Side-chain replacements in a minibinder against a bacterial ASCH domain-containing protein

A tryptophan on a surface helix was the most distinctive residue of the site on this target, a bacterial ASCH domain-containing protein. A leucine, two alanines and several charged residues lay nearby, and largely polar loops and strands made up the rest of the site. The binder was an 88-residue minibinder that met this surface with helix 1, helix 3 and a long loop.

Target sequence: MKALSIRQPWAWLILRPDLAGSGRAAAIAAGMLKDIENRSWPTKVRGRVLIHASTSMTRAEYEAAQDPLWSVGGPTIELPPFDQLQRGGIVGVATIDECVHPVDRASRWHMDGAFGFHLVDAKPLPFVACKGALNFFDVPPDVAAQLRQMHELGAI

Starting binder sequence: MSPEERQEAVDELIREARQEYFYFLRYNGARASGNGDDGDDNPEAREARAPGPLEPGSEEAKEFDEEDRRQFREMKAEFYRRLEEILQ

Backbone model:
Amino acid sequence: MKALSIRQPWAWLILRPDLAGSGRAAAIAAGMLKDIENRSWPTKVRGRVLIHASTSMTRAEYEAAQDPLWSVGGPTIELPPFDQLQRGGIVGVATIDECVHPVDRASRWHMDGAFGFHLVDAKPLPFVACKGALNFFDVPPDVAAQLRQMHELGAI
Amino acid sequence: MSPEERQEAVDELIREARQEYFYFLRYNGARASGNGDDGDDNPEAREARAPGPLEPGSEEAKEFDEEDRRQFREMKAEFYRRLEEILQ
Repeated sequence: MKALSIRQPWAWLILRPDLAGSGRAAAIAAGMLKDIENRSWPTKVRGRVLIHASTSMTRAEYEAAQDPLWSVGGPTIELPPFDQLQRGGIVGVATIDECVHPVDRASRWHMDGAFGFHLVDAKPLPFVACKGALNFFDVPPDVAAQLRQMHELGAI
Repeated sequence: MSPEERQEAVDELIREARQEYFYFLRYNGARASGNGDDGDDNPEAREARAPGPLEPGSEEAKEFDEEDRRQFREMKAEFYRRLEEILQ
């Protein structure tokens, strides 16, 4: 199972575990979920990847994610309290269907000058503690076993 | 300045601010973590890396967080100052 470490609150903005059902579907249709992971490097990785929430988050990152003009060019977003954002583990799953070159930027979530990994079908998962790594990485066998058991029980 | 020239200046200011902001957050985030679970390999951030994560709740961690927030807020204030100049 491949995973990608993403810093909070940006991982929360991808997954939006606060949204469910028709409300979530409407938010997705309105472009309210972050659909680009910005990187300085391109990737050929496609398909389902686990989202790992990085261990640390700065106060500036937290404040910035709430300020649409400065951060993302969208409406003000009410984040969970700083201390309630999960870190240091698997928090969800999404599909990478495209790596968008900087010159082909279209999403408001795609930062100028970055490669954009386009994310679809994001789904929050129950938290599983896990070390992160640079780039895409394979989760440890015990983490993979927990995730497979969740899938077999219909939790994911 | 024509309306078209003003809009172009605003668009450029926004582009510059978002690019500066993107690198600033990654730069300071990498300094705070000290290890590479940031998910990205940025030479500027790598050069600035601290020797490891600061002890949570320590005075060093508080001072880092306060300075990080101060620098961010100054960048934001400068953006709005420049925006006001263009719109006048």

Every structure described here, and every gain, loss or tie, was computed rather than measured. Each round applied one or two replacements to the running best and was judged against it.

Round 1. Arg18→Gln, in binder helix 1, left predicted binding unchanged. The arginine had rested against target Met111, whereas the glutamine lay against target Leu69 and Trp70 and hydrogen-bonded to the Leu69 backbone. Elsewhere, binder Arg26 gained a hydrogen bond to the backbone of target Asn38, and binder Asp41 lost its backbone bond to target Ser40. One flexible polar side chain seemed to serve as well as another, and the starting design remained the running best.

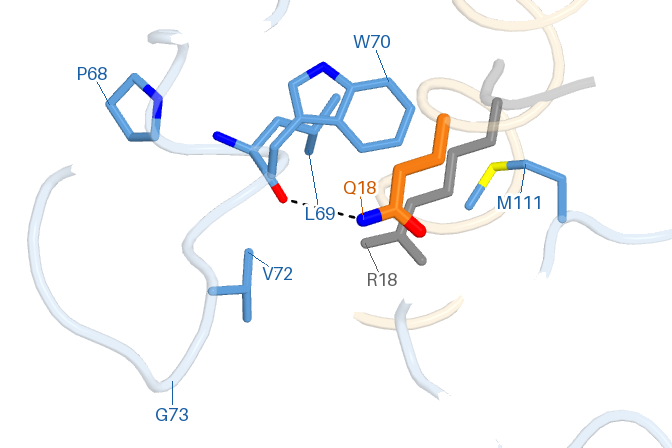
Arg18→Gln, with the old side chain in gray, the new one in orange and target residues, including Leu69, Trp70 and Met111, in blue. The close-ups each come from a single predicted structure, whose polar contacts are dashed; the text counts only contacts that most of the models share.

Round 2. Arg69→Leu, in binder helix 3, improved predicted binding. The arginine had formed a salt bridge with target Glu63, but it had also leaned on target Arg59, another positive residue. Leucine kept the Arg59 contact and added target Ala60, while binder Asp65 gained a salt bridge to Arg59. Putting a nonpolar surface in place of a like charge probably outweighed both the lost bridge and the loosening of binder Asp37, which gave up hydrogen bonds to target Ser54 and Thr55. Binder Leu69 was carried forward.

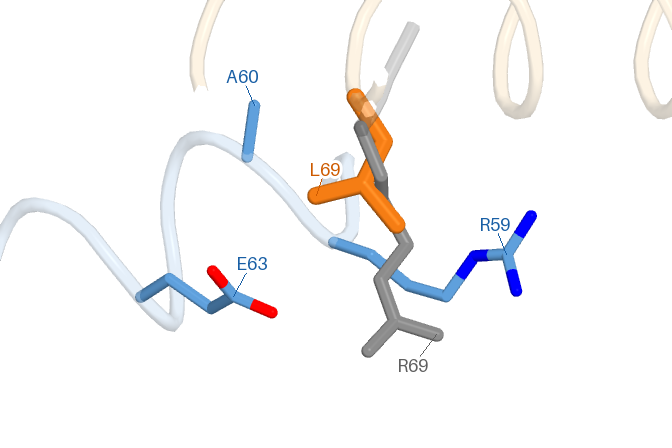
Arg69→Leu beside target Arg59, Ala60 and Glu63.

Round 3. Ser33→Ala in helix 1 and Tyr80→Lys in helix 3 were together predicted to be neutral. The serine had hydrogen-bonded to target Arg7 and the tyrosine to target Asp67, and neither new residue held a lasting contact. Binder Phe79 also came away from target Leu69. However, binder Asp37 picked up hydrogen bonds to target Ser5, Ser54 and Thr55, so the losses may have been either cheap or compensated. Neither replacement was kept.

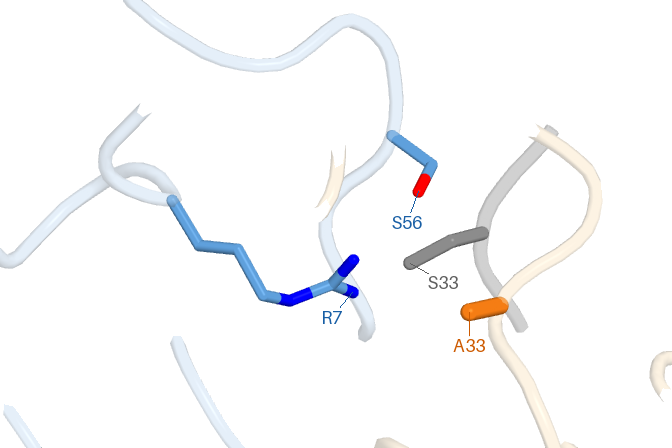
Ser33→Ala with target Arg7 and Ser56.

Round 4. With Gln19→Arg in helix 1 and Phe79→Asp in helix 3, predicted affinity was much lower. Gln19 had only grazed target Asp112, while Phe79 had made a hydrophobic contact with target Leu69. The variant could not be placed reliably on the target, so its contacts were unknown. A carboxylate facing a leucine was a plausible cause, but the new arginine could also have contributed, and both replacements were dropped.

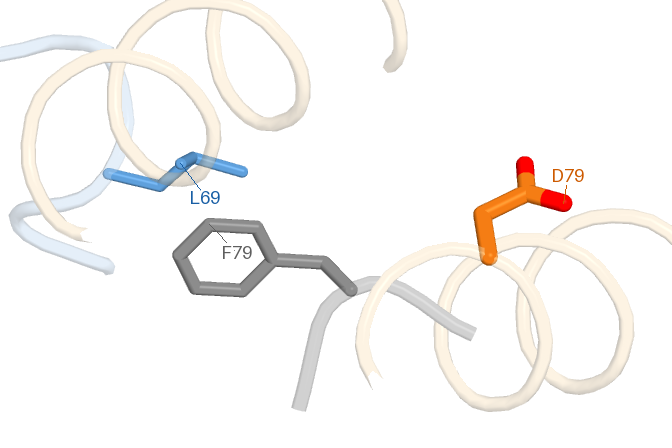
Phe79→Asp near target Leu69, with the variant laid onto the earlier design's pose.

Round 5. Arg73→Val, in helix 3, was far inferior by the score. The arginine had formed a salt bridge with target Glu63, and with valine no dependable complex emerged. Valine is short, uncharged and less suited to a helix. The loss may have been especially costly because the binder's other bridge to Glu63 had already gone in round 2. Arg73 stayed.

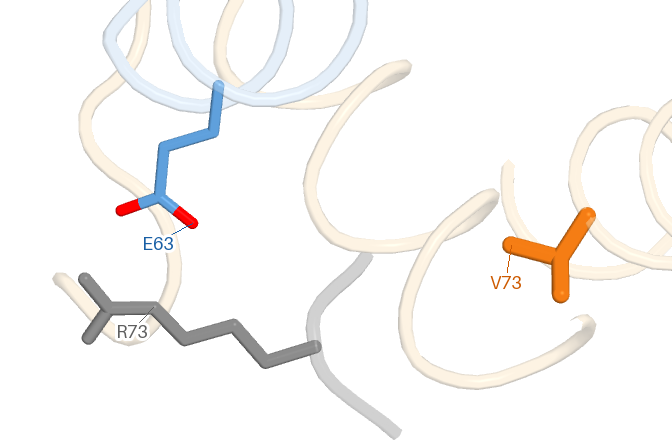
Arg73→Val and target Glu63, shown in the earlier design's pose.

Round 6. Asp41→Phe in the loop, combined with Glu66→Arg in helix 3, made no real difference to predicted binding. The aspartate had only brushed target Arg39 and Trp41, whereas the phenylalanine settled against target Arg39, Ser40 and Ala114. Glu66 had been marginally in touch with target Arg59. Its replacement found no stable partner, and binder Asp65 lost its salt bridge to Arg59. Better packing in one place may have offset poorer charge pairing in another. The pair was not retained.

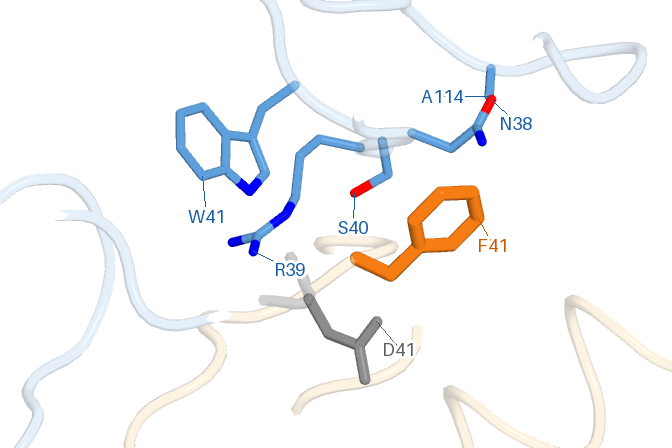
Asp41→Phe among target Arg39, Ser40, Trp41 and Ala114.

Round 7. The loop replacement Asp38→Phe was predicted to be neutral. It removed a salt bridge to target Arg7, and the ring made no consistent contact in return. Packing shifted elsewhere, with binder Lys76 and Phe79 reaching target Trp70 and binder Arg18 leaving target Leu69. A salt bridge on a flexible loop can be worth little, since water competes for both charges, and that may have applied here. The running best kept Asp38.

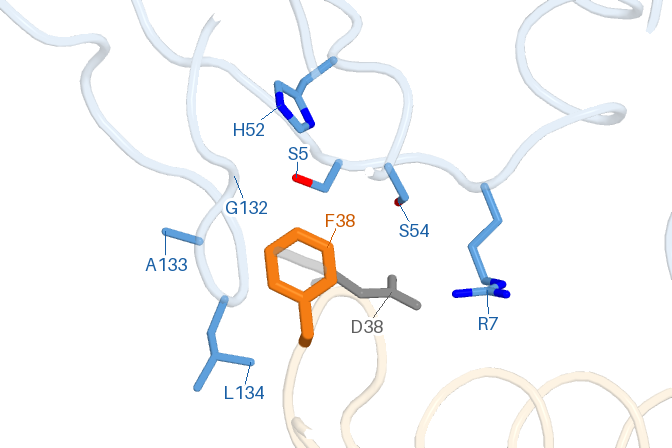
Asp38→Phe with target Ser5, Arg7, His52, Ser54 and Leu134.

Round 8. Lys76→Tyr, in helix 3, sharply reduced predicted binding. The lysine had formed a salt bridge with target Asp67, and the tyrosine variant had no well-defined position on the target. Tyrosine can donate a hydrogen bond, but it offers neither the charge nor the flexibility of lysine. Together with round 5, this suggested that the acidic face of the target helix needed positive partners. Lys76 was retained.

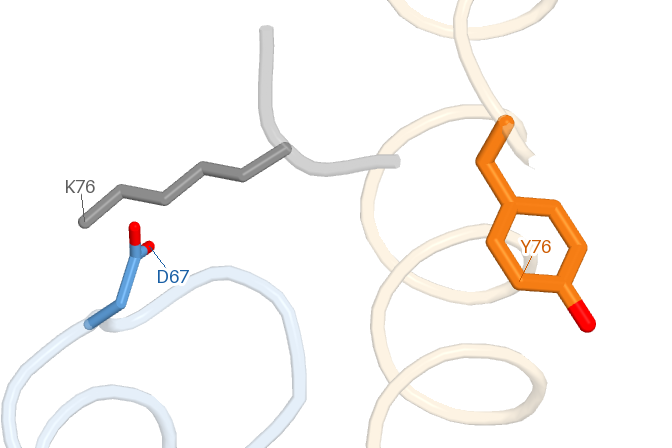
Lys76→Tyr opposite target Asp67, superimposed on the earlier design's pose.

Round 9. Phe72→Ile, also in helix 3, was predicted to be strongly deleterious. The ring had covered target Ala60, Glu63 and Ala64, and no trustworthy arrangement was found with isoleucine. Alanines one turn apart leave a shallow patch that a broad ring can lie across. A shorter, branched side chain probably could not span it, despite being hydrophobic, and the replacement was discarded.

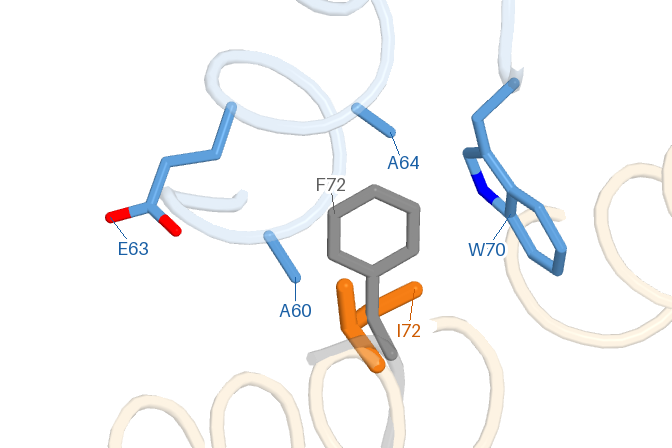
Phe72→Ile facing target Ala60, Glu63, Ala64 and Trp70.

Round 10. Tyr21→Ala and Gly29→Ala, both in helix 1, gave higher predicted affinity. Ala21 still touched target Trp70, as the tyrosine had, and Ala29 sat against target Arg7, which the glycine had hardly reached. In the loop, binder Asp37 regained a hydrogen bond to target Thr55, while binder Asp40 met target Arg39 and bonded to the backbone of target Ser40. Replacing glycine may have steadied the helix, and removing the ring may have given Trp70 room, but the two effects could not be separated. Both alanines entered the running best.

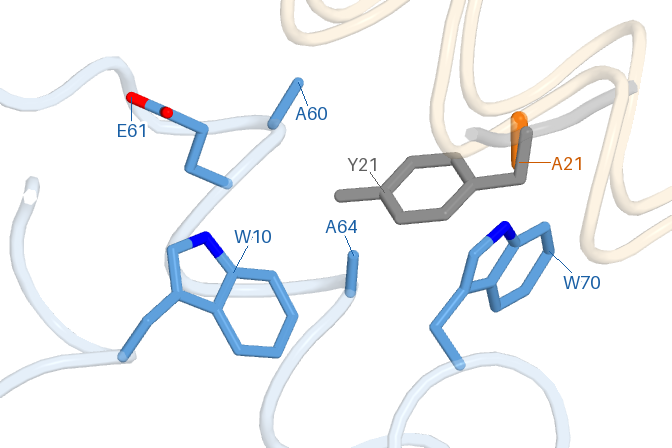
Tyr21→Ala with target Trp10, Ala60, Glu61, Ala64 and Trp70.

Round 11. Glu66→Pro and Arg73→Lys, both in helix 3, greatly reduced predicted binding. Glu66 had only skimmed target Arg59, while Arg73 had lain along target Glu63 and formed a salt bridge with it. The variant yielded no reliable interface. Proline lacks the backbone NH that a helix needs, and lysine keeps arginine's charge without its reach or its paired hydrogen bonds. Either could have been responsible, so lysine alone remained untested. Neither was kept.

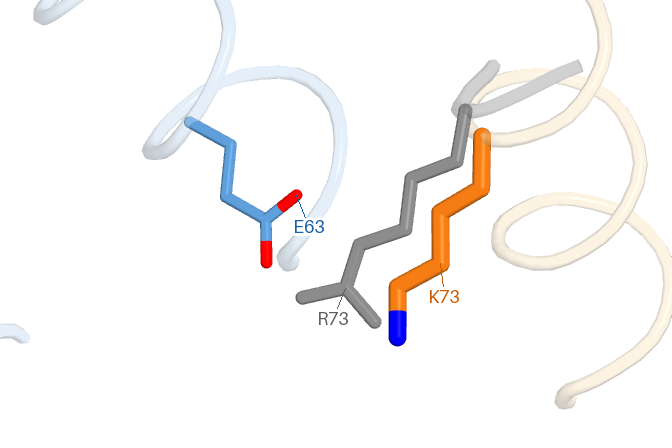
Arg73→Lys next to target Glu63.

Round 12. Lys62→Arg, in helix 3, was level with the running best by the score. Neither side chain engaged the target steadily, and the only new contact was between binder Met75 and target Trp70. Such a result fitted a swap that conserved charge outside the interface, and Lys62 stayed.

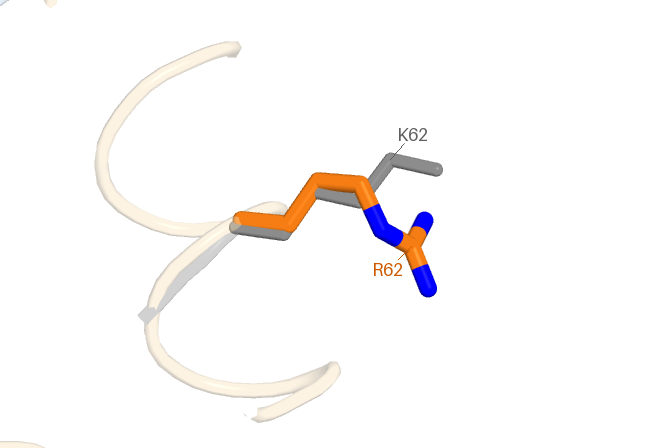
Lys62→Arg, with no target residue close enough to be drawn.

Round 13. Predicted affinity was far lower after Arg18→Tyr in helix 1. In the running best, the arginine had hydrogen-bonded to the backbones of target Leu69 and Arg108 and nestled against target Leu69, Val72 and Met111, despite the like charge of target Arg105 nearby. The tyrosine variant could not be positioned with any certainty. Because glutamine had been tolerated in round 1, albeit in an earlier design, the rigid bulk of the ring was a likelier cause than the lost charge. Arg18 was retained.

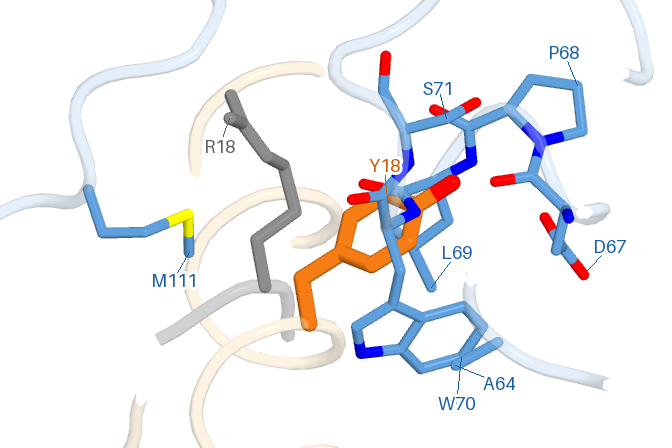
Arg18→Tyr laid onto the earlier design's pose, near target Asp67, Leu69, Trp70 and Met111.

Round 14. Asn42→Ser, in the loop, was predicted to be beneficial. The asparagine had made no persistent contact, and the serine came only faintly into touch with target Ser40. The backbone of binder Gly39 gained a hydrogen bond to target Arg39, while binder Asp40 lost its contacts with target Arg39 and Ser40. These exchanges did not clearly explain the gain, although a change in the loop's preferred shape was possible. Ser42 was carried forward.

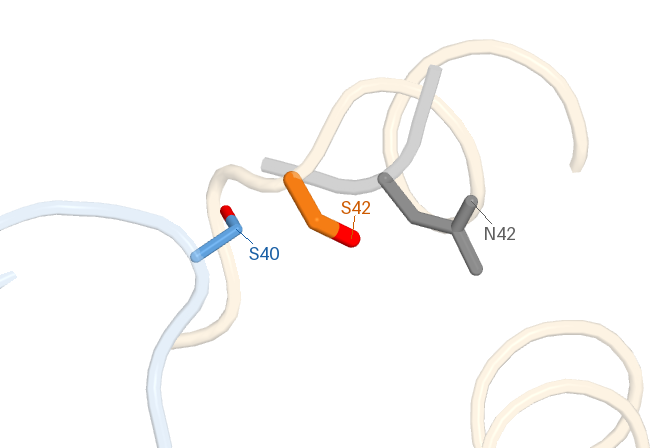
Asn42→Ser beside target Ser40.

Round 15. Phe72→Lys, in helix 3, proved much inferior by the score. The phenylalanine had again been lying over target Ala60, Glu63 and Ala64, and the lysine variant gave no credible complex. Lysine might in principle have paired with Glu63, but it would have covered the alanines poorly. As with isoleucine, the likely problem was the loss of a broad, flat surface, and Phe72 stayed.

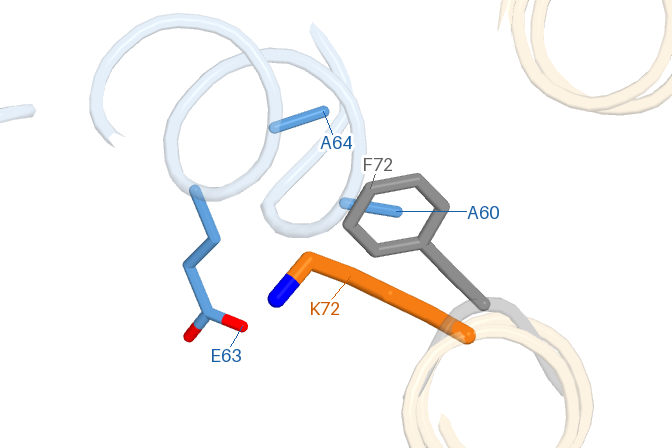
Phe72→Lys with target Ala60, Glu63 and Ala64.

The best design overall was the one from round 14, which carried Tyr21→Ala, Gly29→Ala, Asn42→Ser and Arg69→Leu. Its predicted binding was greatly improved over the start, and its interface was modelled with confidence.

Final binder sequence: MSPEERQEAVDELIREARQEAFYFLRYNAARASGNGDDGDDSPEAREARAPGPLEPGSEEAKEFDEEDLRQFREMKAEFYRRLEEILQ

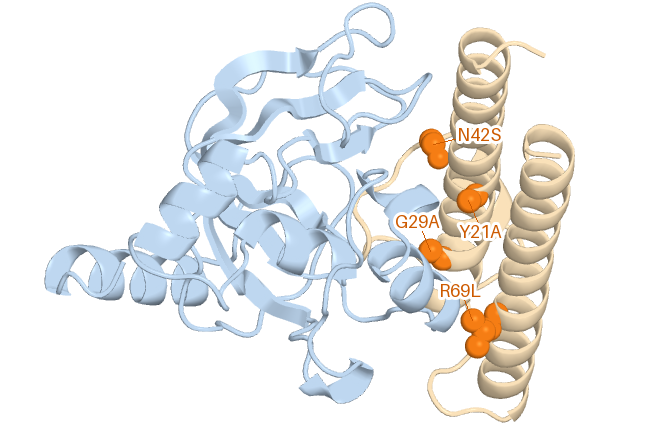
The whole final complex, with the target in pale blue, the binder in pale orange and the side chains that differ from the start as orange spheres.

Against this target, the predictions favored a binder helix 3 that matched both the shape and the charge of the opposing helical surface. That meant a flat aromatic ring at binder position 72 over target Ala60 and Ala64, and long positive side chains at 73 and 76 for target Glu63 and Asp67. Beside target Arg59, leucine was preferred to arginine at binder position 69, with binder Asp65 supplying the countercharge. A hydrophobic residue at 79 for target Leu69 also looked useful, though it was never tested alone.

On helix 1, the predictions favored a flexible polar residue at 18, either arginine or glutamine, and the pair of alanines at 21 and 29, next to target Trp70 and Arg7 respectively. The loop was more forgiving, accepting phenylalanine at 38 or 41 and doing better with serine at 42. The changes to avoid were uncharged replacements at 73 or 76, isoleucine or lysine at 72, and a bulky ring at 18. On the weaker evidence of paired replacements, the predictions also argued against a carboxylate at 79 and a proline within helix 3.